# Fitting a minibinder to a DUF5675 protein

The starting design was a 67-residue helical minibinder with no reliably predicted way of sitting on its target, a DUF5675 domain-containing protein from Prevotellaceae.

Target sequence: MEIIIRRIALKKGYTIGNLYILPEQANNEEKAVPEWFCNTMEPTARKLTSRMPLTVIRRHKIIGKTAIPTGRYRILITRSRRFGRWLPLLLNVKGFEGIRIHAGNKPEDTKGCILLGFNRRKGYVLDSTRCVLTLVKMMTEAMEKGEKVFVTVK

Starting binder: MAREFLRRLVDDPDFANPDSPAFQAALASLPPRMRRHFQRLYGPEADRLTDREQEREGEEFYDEYMQ

The two are predicted to dock like this:
Amino acid sequence: MEIIIRRIALKKGYTIGNLYILPEQANNEEKAVPEWFCNTMEPTARKLTSRMPLTVIRRHKIIGKTAIPTGRYRILITRSRRFGRWLPLLLNVKGFEGIRIHAGNKPEDTKGCILLGFNRRKGYVLDSTRCVLTLVKMMTEAMEKGEKVFVTVK
Amino acid sequence: MAREFLRRLVDDPDFANPDSPAFQAALASLPPRMRRHFQRLYGPEADRLTDREQEREGEEFYDEYMQ
Repeated sequence: MEIIIRRIALKKGYTIGNLYILPEQANNEEKAVPEWFCNTMEPTARKLTSRMPLTVIRRHKIIGKTAIPTGRYRILITRSRRFGRWLPLLLNVKGFEGIRIHAGNKPEDTKGCILLGFNRRKGYVLDSTRCVLTLVKMMTEAMEKGEKVFVTVK
Repeated sequence: MAREFLRRLVDDPDFANPDSPAFQAALASLPPRMRRHFQRLYGPEADRLTDREQEREGEEFYDEYMQ
């Protein structure tokens, strides 16, 4: 299962993106077309990439106020201490730890994690809990089929 | 076995409670190494792991049992 987050609005205090899901391909070799699922909200994007050395990322990172580097990350579902439930966890995010996809509506609700929802109001993502729950169900269905789950942030 | 366990965690709130008889019974039926991974990823022990430890534990478990 492949998830694509395309950052579309790089604001001073937050970042809005579009989240797409690649549908399961049939064995007839047709290319999957990304299907729009929802918006995302992250902290300020600072042009970090996964190709940068860790020292460069740490130098430009502002703790709690920096979106993760662009790149492709494997996702697992694990128990979140903060939320007391299982949530998506991004692996091997250079310069960051504990990066999850979780519910939240506004920039203050993230310190590096990815919020889901609908950007129908400036500076907000709405209906966040429903988006997260729906995505988690889709991810567990893919994992039950033996698929790995990845997110590409670009 | 591991995939079905994960599916139940998401789909069944009563099973998802680590203190529930259903969760404990299912956990006890797993092979010892798989059981340890589930306890550390989805049970109360998950609260003892650092973010890095949880990432490492999760990657090892998924590579071994989810494929």

Every structure and binding effect described here was predicted by computation, not measured. At each step, a script made substitutions in the parent sequence, meaning the best binder up to that point.

## Step 1: G58->Y/D63->E

G58->Y/D63->E scored below the parent sequence. The pair added an aromatic ring to the binder's fifth helix and lengthened an acidic side chain. Neither design had a dependable pose, so contacts could not explain the drop.

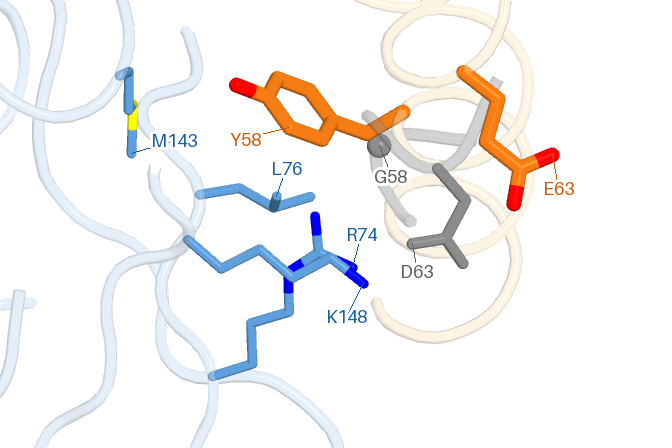
G58->Y/D63->E, with old side chains in gray, new ones in orange, and target R74, L76, M143 and K148 in blue. Here and below, any dashes link polar atoms that lie close in one sampled model; some don't hold up in repeat predictions, and the text doesn't count them.

## Step 2: E59->R

With E59->R, the design scored below its parent. This reversed a charge on the fifth helix, and the binder's placement remained uncertain.

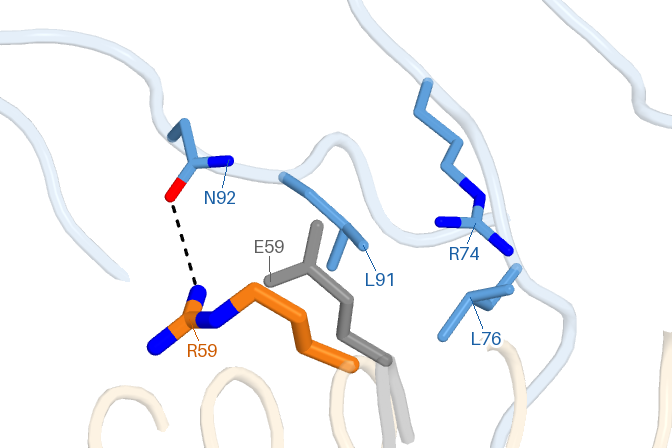
E59->R with target R74, L76, L91 and N92.

## Step 3: R3->Y

R3->Y came in below the parent sequence. The first helix traded a positive charge for an aromatic ring, without a clear interface emerging.

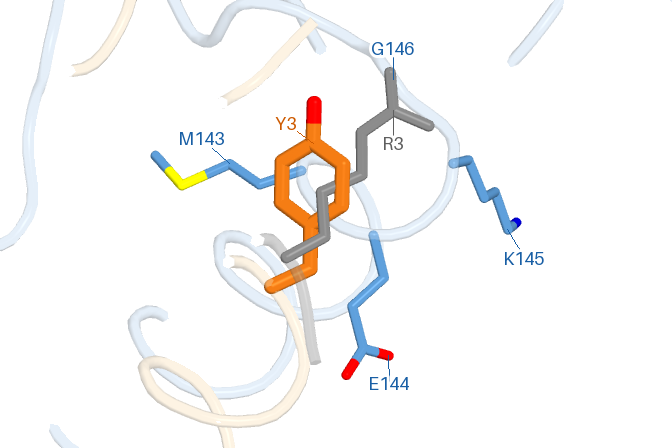
R3->Y with target M143, E144, K145 and G146.

## Step 4: Y42->F/Q54->D

Y42->F/Q54->D scored about level with the parent and was not kept. Removing a hydroxyl from the third helix and adding an acid to the fifth left the pose unresolved.

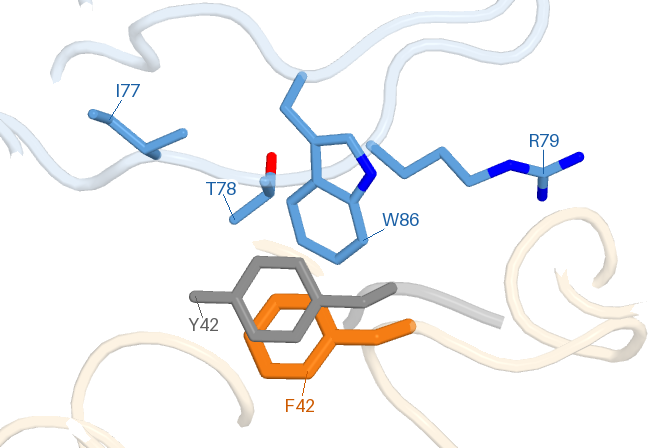
Y42->F with target I77, T78, R79 and W86.

## Step 5: R3->D/L41->A

The parent scored above R3->D/L41->A. One substitution reversed a charge and the other trimmed a hydrophobic side chain in the third helix. There were no trustworthy contacts to show which mattered.

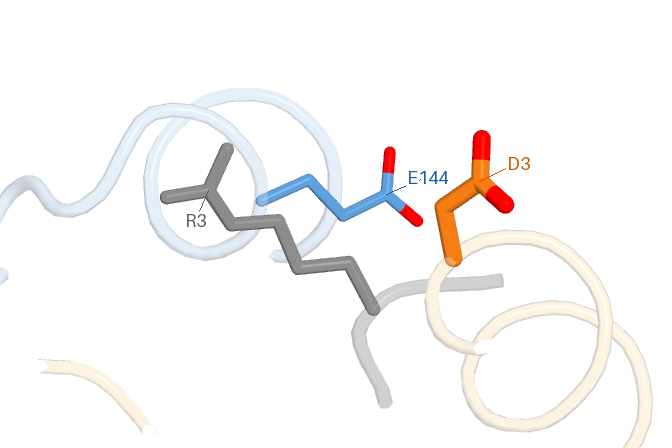
R3->D with target E144, the old binder overlaid on the new pose.

## Step 6: L9->W

L9->W scored below the parent sequence. Tryptophan offered a broader hydrophobic surface on the first helix, but the binder still had no definite place on the target.

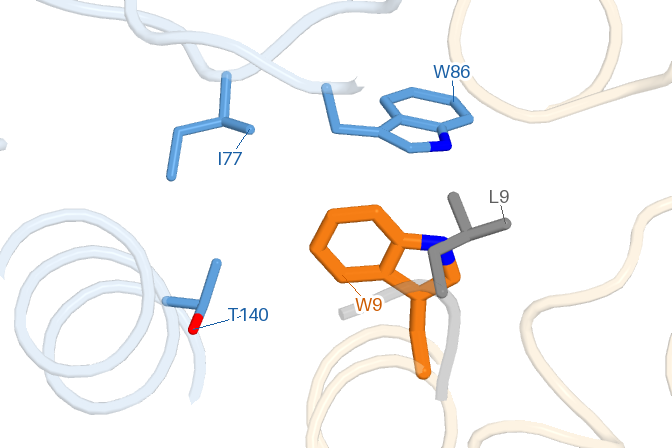
L9->W with target I77, W86 and T140.

## Step 7: R3->F/Y62->N

R3->F/Y62->N fell below the parent, which was still the starting design. The first helix gained a ring and the fifth lost one, with the pose too uncertain to interpret.

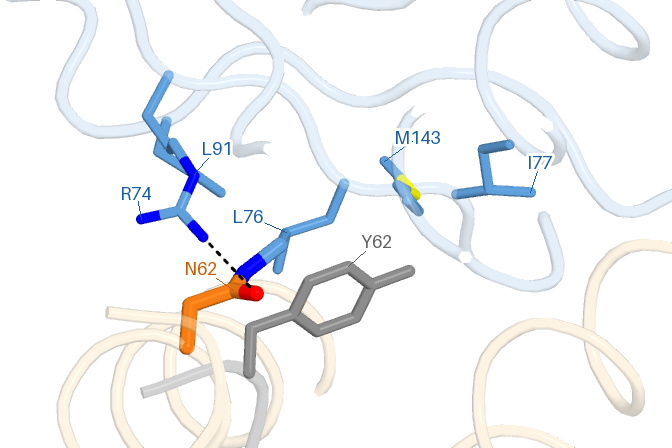
Y62->N with target R74, L76, I77, L91 and M143.

## Step 8: A16->E/Y42->F

A16->E/Y42->F scored above the parent sequence and replaced it. A credible pose now appeared. In a binder loop, E16 formed a salt bridge with target R85 and rested against target W86, while binder F42 packed against target T78.

Pairing an acid with that arginine plausibly helped fix the binder's orientation, and phenylalanine is easier to bury than tyrosine. Neither substitution was tested alone, however, so the credit belonged to the pair.

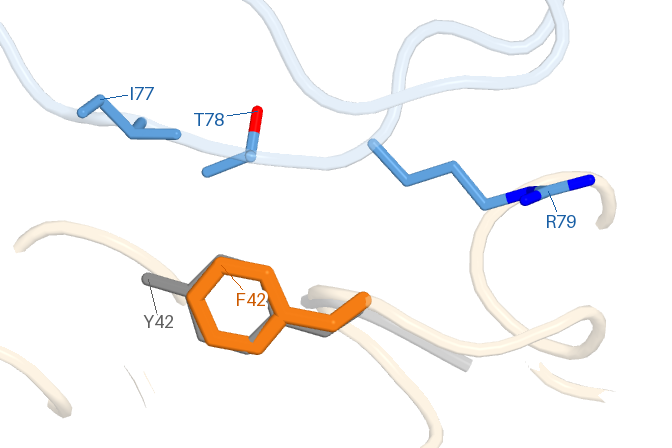
Y42->F with target I77, T78 and R79.

## Step 9: L49->R

L49->R scored below the new parent. Binder L49, in a loop, had hydrogen-bonded through its backbone to target R81, whereas R49 made no lasting contact. Binder P18 gained a contact with target R79, and binder F42 with target W86, but the backbone hydrogen bond between binder L41 and target R79 was lost. An extra positive charge may have been unwelcome near these target arginines.

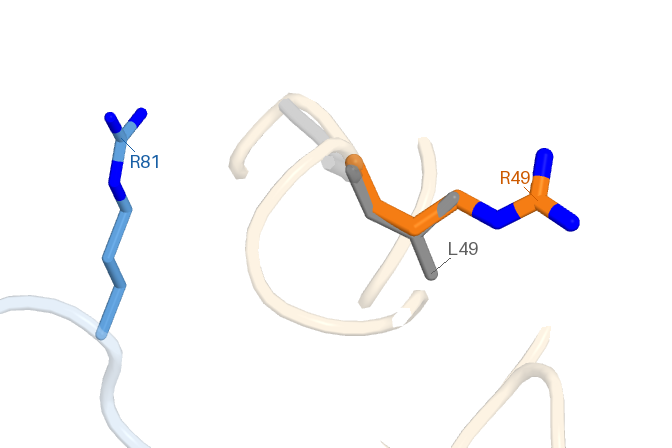
L49->R with target R81.

## Step 10: L9->W

L9->W scored far above the parent sequence and was carried forward. Leucine had touched only target W86, while tryptophan reached target I77 and V136 as well. Binder L6 and F15 also gained packing against target W86, and binder E16 gained a hydrogen bond to its backbone, although binder M66 lost contact with target M143.

The large indole ring probably filled this hydrophobic patch more completely. The same substitution had hurt in step 6, which suggests that its benefit depended on the pose that arrived with A16->E/Y42->F.

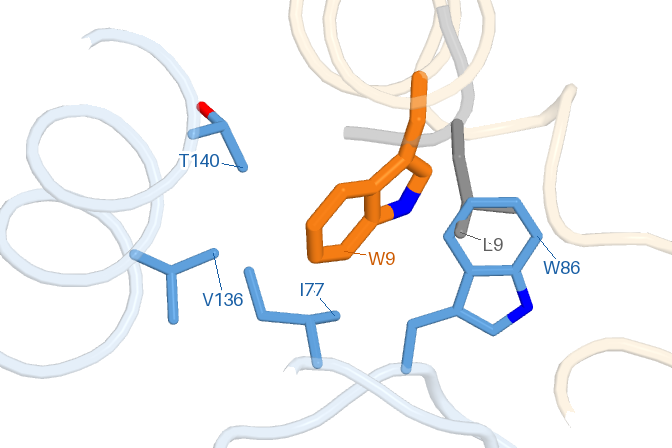
L9->W with target I77, W86, V136 and T140.

## Step 11: Q54->L

Q54->L scored roughly even with the parent, which stayed in place. On the fifth helix, glutamine had packed against target T78 and hydrogen-bonded to target T78, R100 and the backbone of R79. Leucine cannot form those side-chain bonds and instead leaned on target L89. The hydrophobic contact may have offset the lost polar ones.

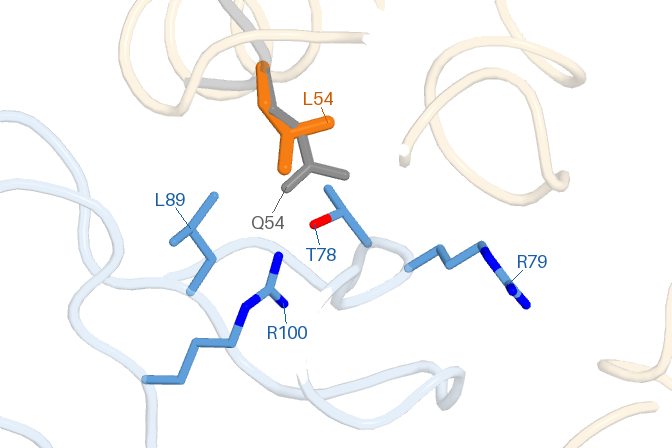
Q54->L with target T78, R79, L89 and R100.

## Step 12: L6->F/E16->A

With L6->F/E16->A, the design landed far below the parent sequence. Binder L6 had spanned target W86, T140 and M143, but phenylalanine kept only W86. Alanine gave up E16's salt bridge to target R85, its hydrogen bond to target W86 and its packing against both. Binder F15 also slipped off target W86. Either substitution could have driven the decline, since both thinned the interface.

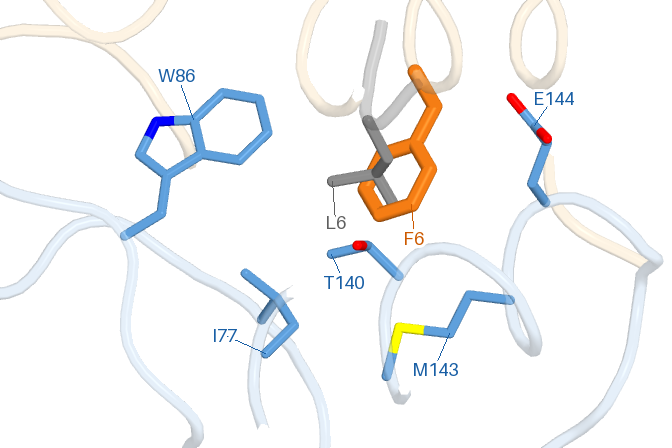
L6->F with target I77, W86, T140, M143 and E144.

## Step 13: V10->Y/P18->W

V10->Y/P18->W scored far below the parent. Binder V10, on the first helix, had sat against target K137 and T140, while the binder's loop residue P18 only grazed target R79. The variant no longer had a reliable pose. Crowding by the large rings or loss of proline's rigidity might have been responsible.

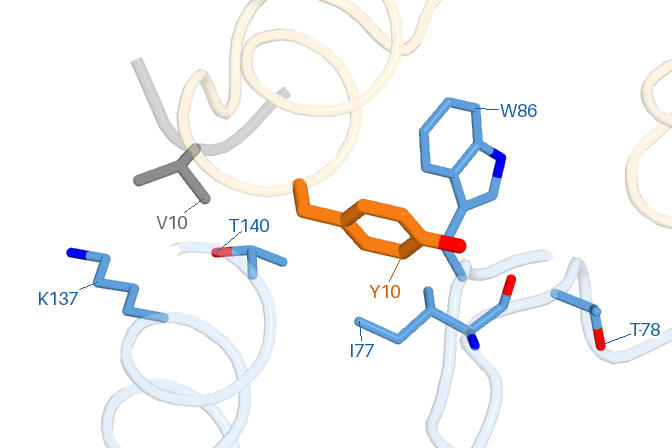
V10->Y with target I77, T78, W86, K137 and T140, the variant overlaid on the earlier design's pose.

## Step 14: R3->F/E16->I

The parent sequence scored far above R3->F/E16->I. Binder F3 kept arginine's contact with target E144 and added target M143. Binder I16 still touched target W86, but lost the hydrogen bond there and the salt bridge to target R85.

The first helix's contacts changed too: binder L6 left target M143, binder V10 left target T140, and binder W9 traded target I77 for R85. Losing glutamate's polar bonds was a plausible cause, though F3 could have contributed.

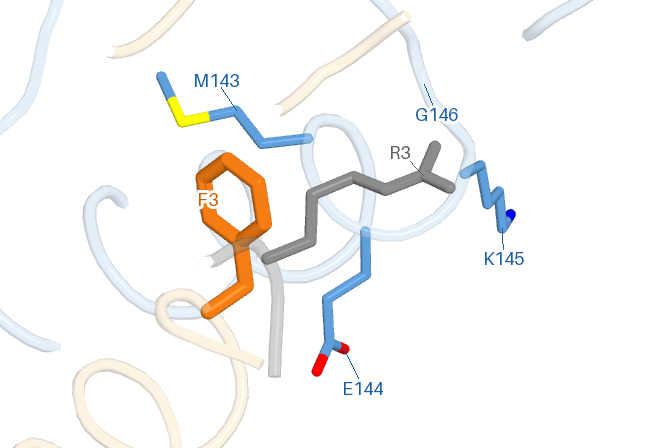
R3->F with target M143, E144, K145 and G146.

## Step 15: E16->R/Y62->W

E16->R/Y62->W finished far below the parent, and the pose became uncertain. Arginine put a positive charge where binder E16 had paired with target R85. Tryptophan replaced a tyrosine that had nestled against target L76, I77 and M143 and hydrogen-bonded to the I77 backbone. Charge repulsion, added bulk and the missing hydroxyl were all possible explanations.

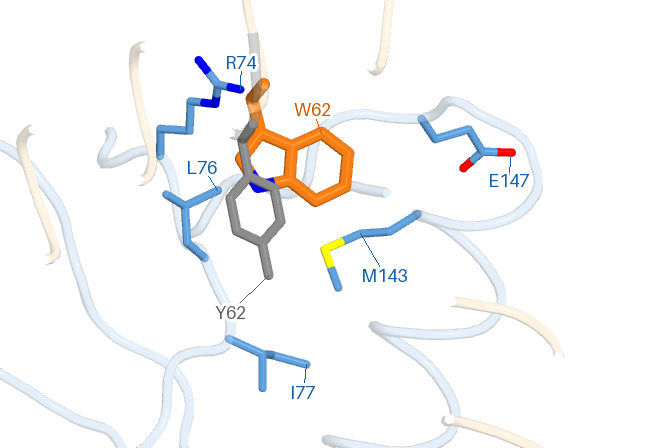
Y62->W with target R74, L76, I77, M143 and E147.

## Step 16: P44->K/Q54->L

P44->K/Q54->L scored above the parent sequence and took its place. Binder L54 exchanged glutamine's hydrogen bonds for a purely packing role against target T78 and L89. In the fourth helix, binder K44 merely brushed target R79, as proline had.

Since Q54->L alone had been neutral, P44->K apparently made the difference, at least alongside L54. Its own contacts did not show why, though removing proline may have let the helix settle differently.

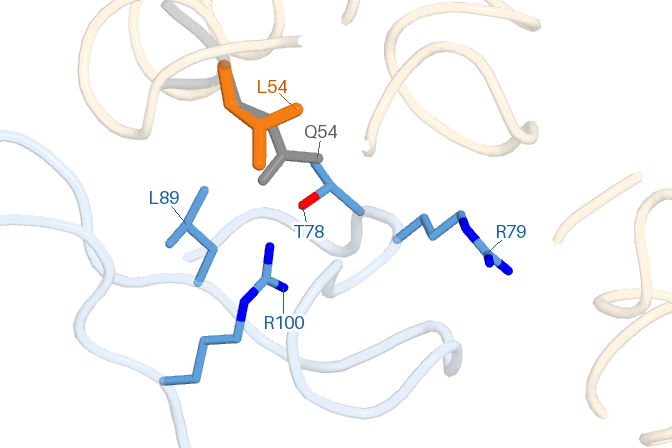
Q54->L with target T78, R79, L89 and R100.

## Step 17: L41->F

L41->F scored below the parent sequence. The backbone hydrogen bond to target R79 survived, but binder F38, F42 and Y62 lost packing against target W86, T78 and I77, respectively. The larger side chain may have nudged other interface residues out of position.

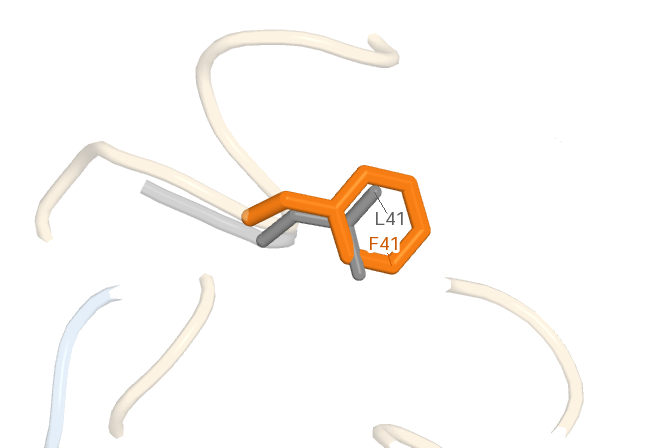
L41->F, with no target residue near enough to be drawn.

## What this target wants from a binder

The best design came from step 16. It carried L9->W/A16->E/Y42->F/P44->K/Q54->L, scored far above the start and had a confidently predicted interface.

Final binder: MAREFLRRWVDDPDFENPDSPAFQAALASLPPRMRRHFQRLFGKEADRLTDRELEREGEEFYDEYMQ

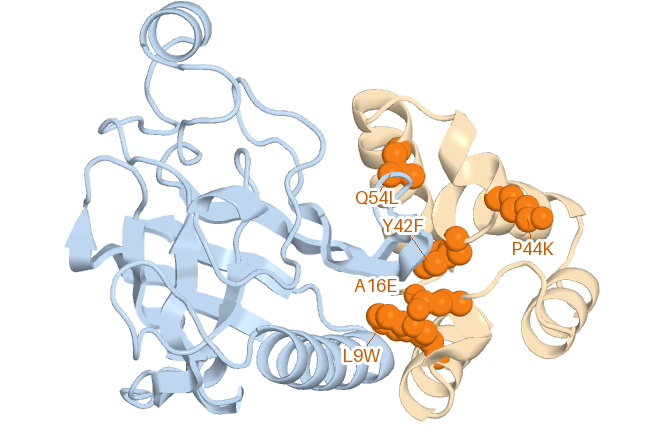
The final complex, with the target in pale blue, the binder in pale orange and side chains that differ from the start as orange spheres.

The predictions favored a hydrophobic cluster around target W86, built from binder L6, W9, F15, F23, F38 and F42. Tryptophan at binder position 9 helped greatly, but only once E16 and F42 were present. Binder V10, L54 and Y62 extended the packing toward target T140, L89 and L76, respectively.

They also favored acidic side chains facing the target's basic residues. Binder E16 paired with target R85, and every variant that replaced it scored far below its parent, though each carried a second substitution. In the final model, binder D47 paired with target R79, binder E59 and D63 with target R74, and binder D63 with target K148. Conversely, binder R7 and R52 met target E144 and E97.

The predictions argued against arginine at binder position 49 and phenylalanine at 41, both sites where the binder's backbone hydrogen-bonded to the target. With less certainty, because the changes came in pairs, they also disfavored bulkier aromatics at binder positions 6, 10, 18 and 62.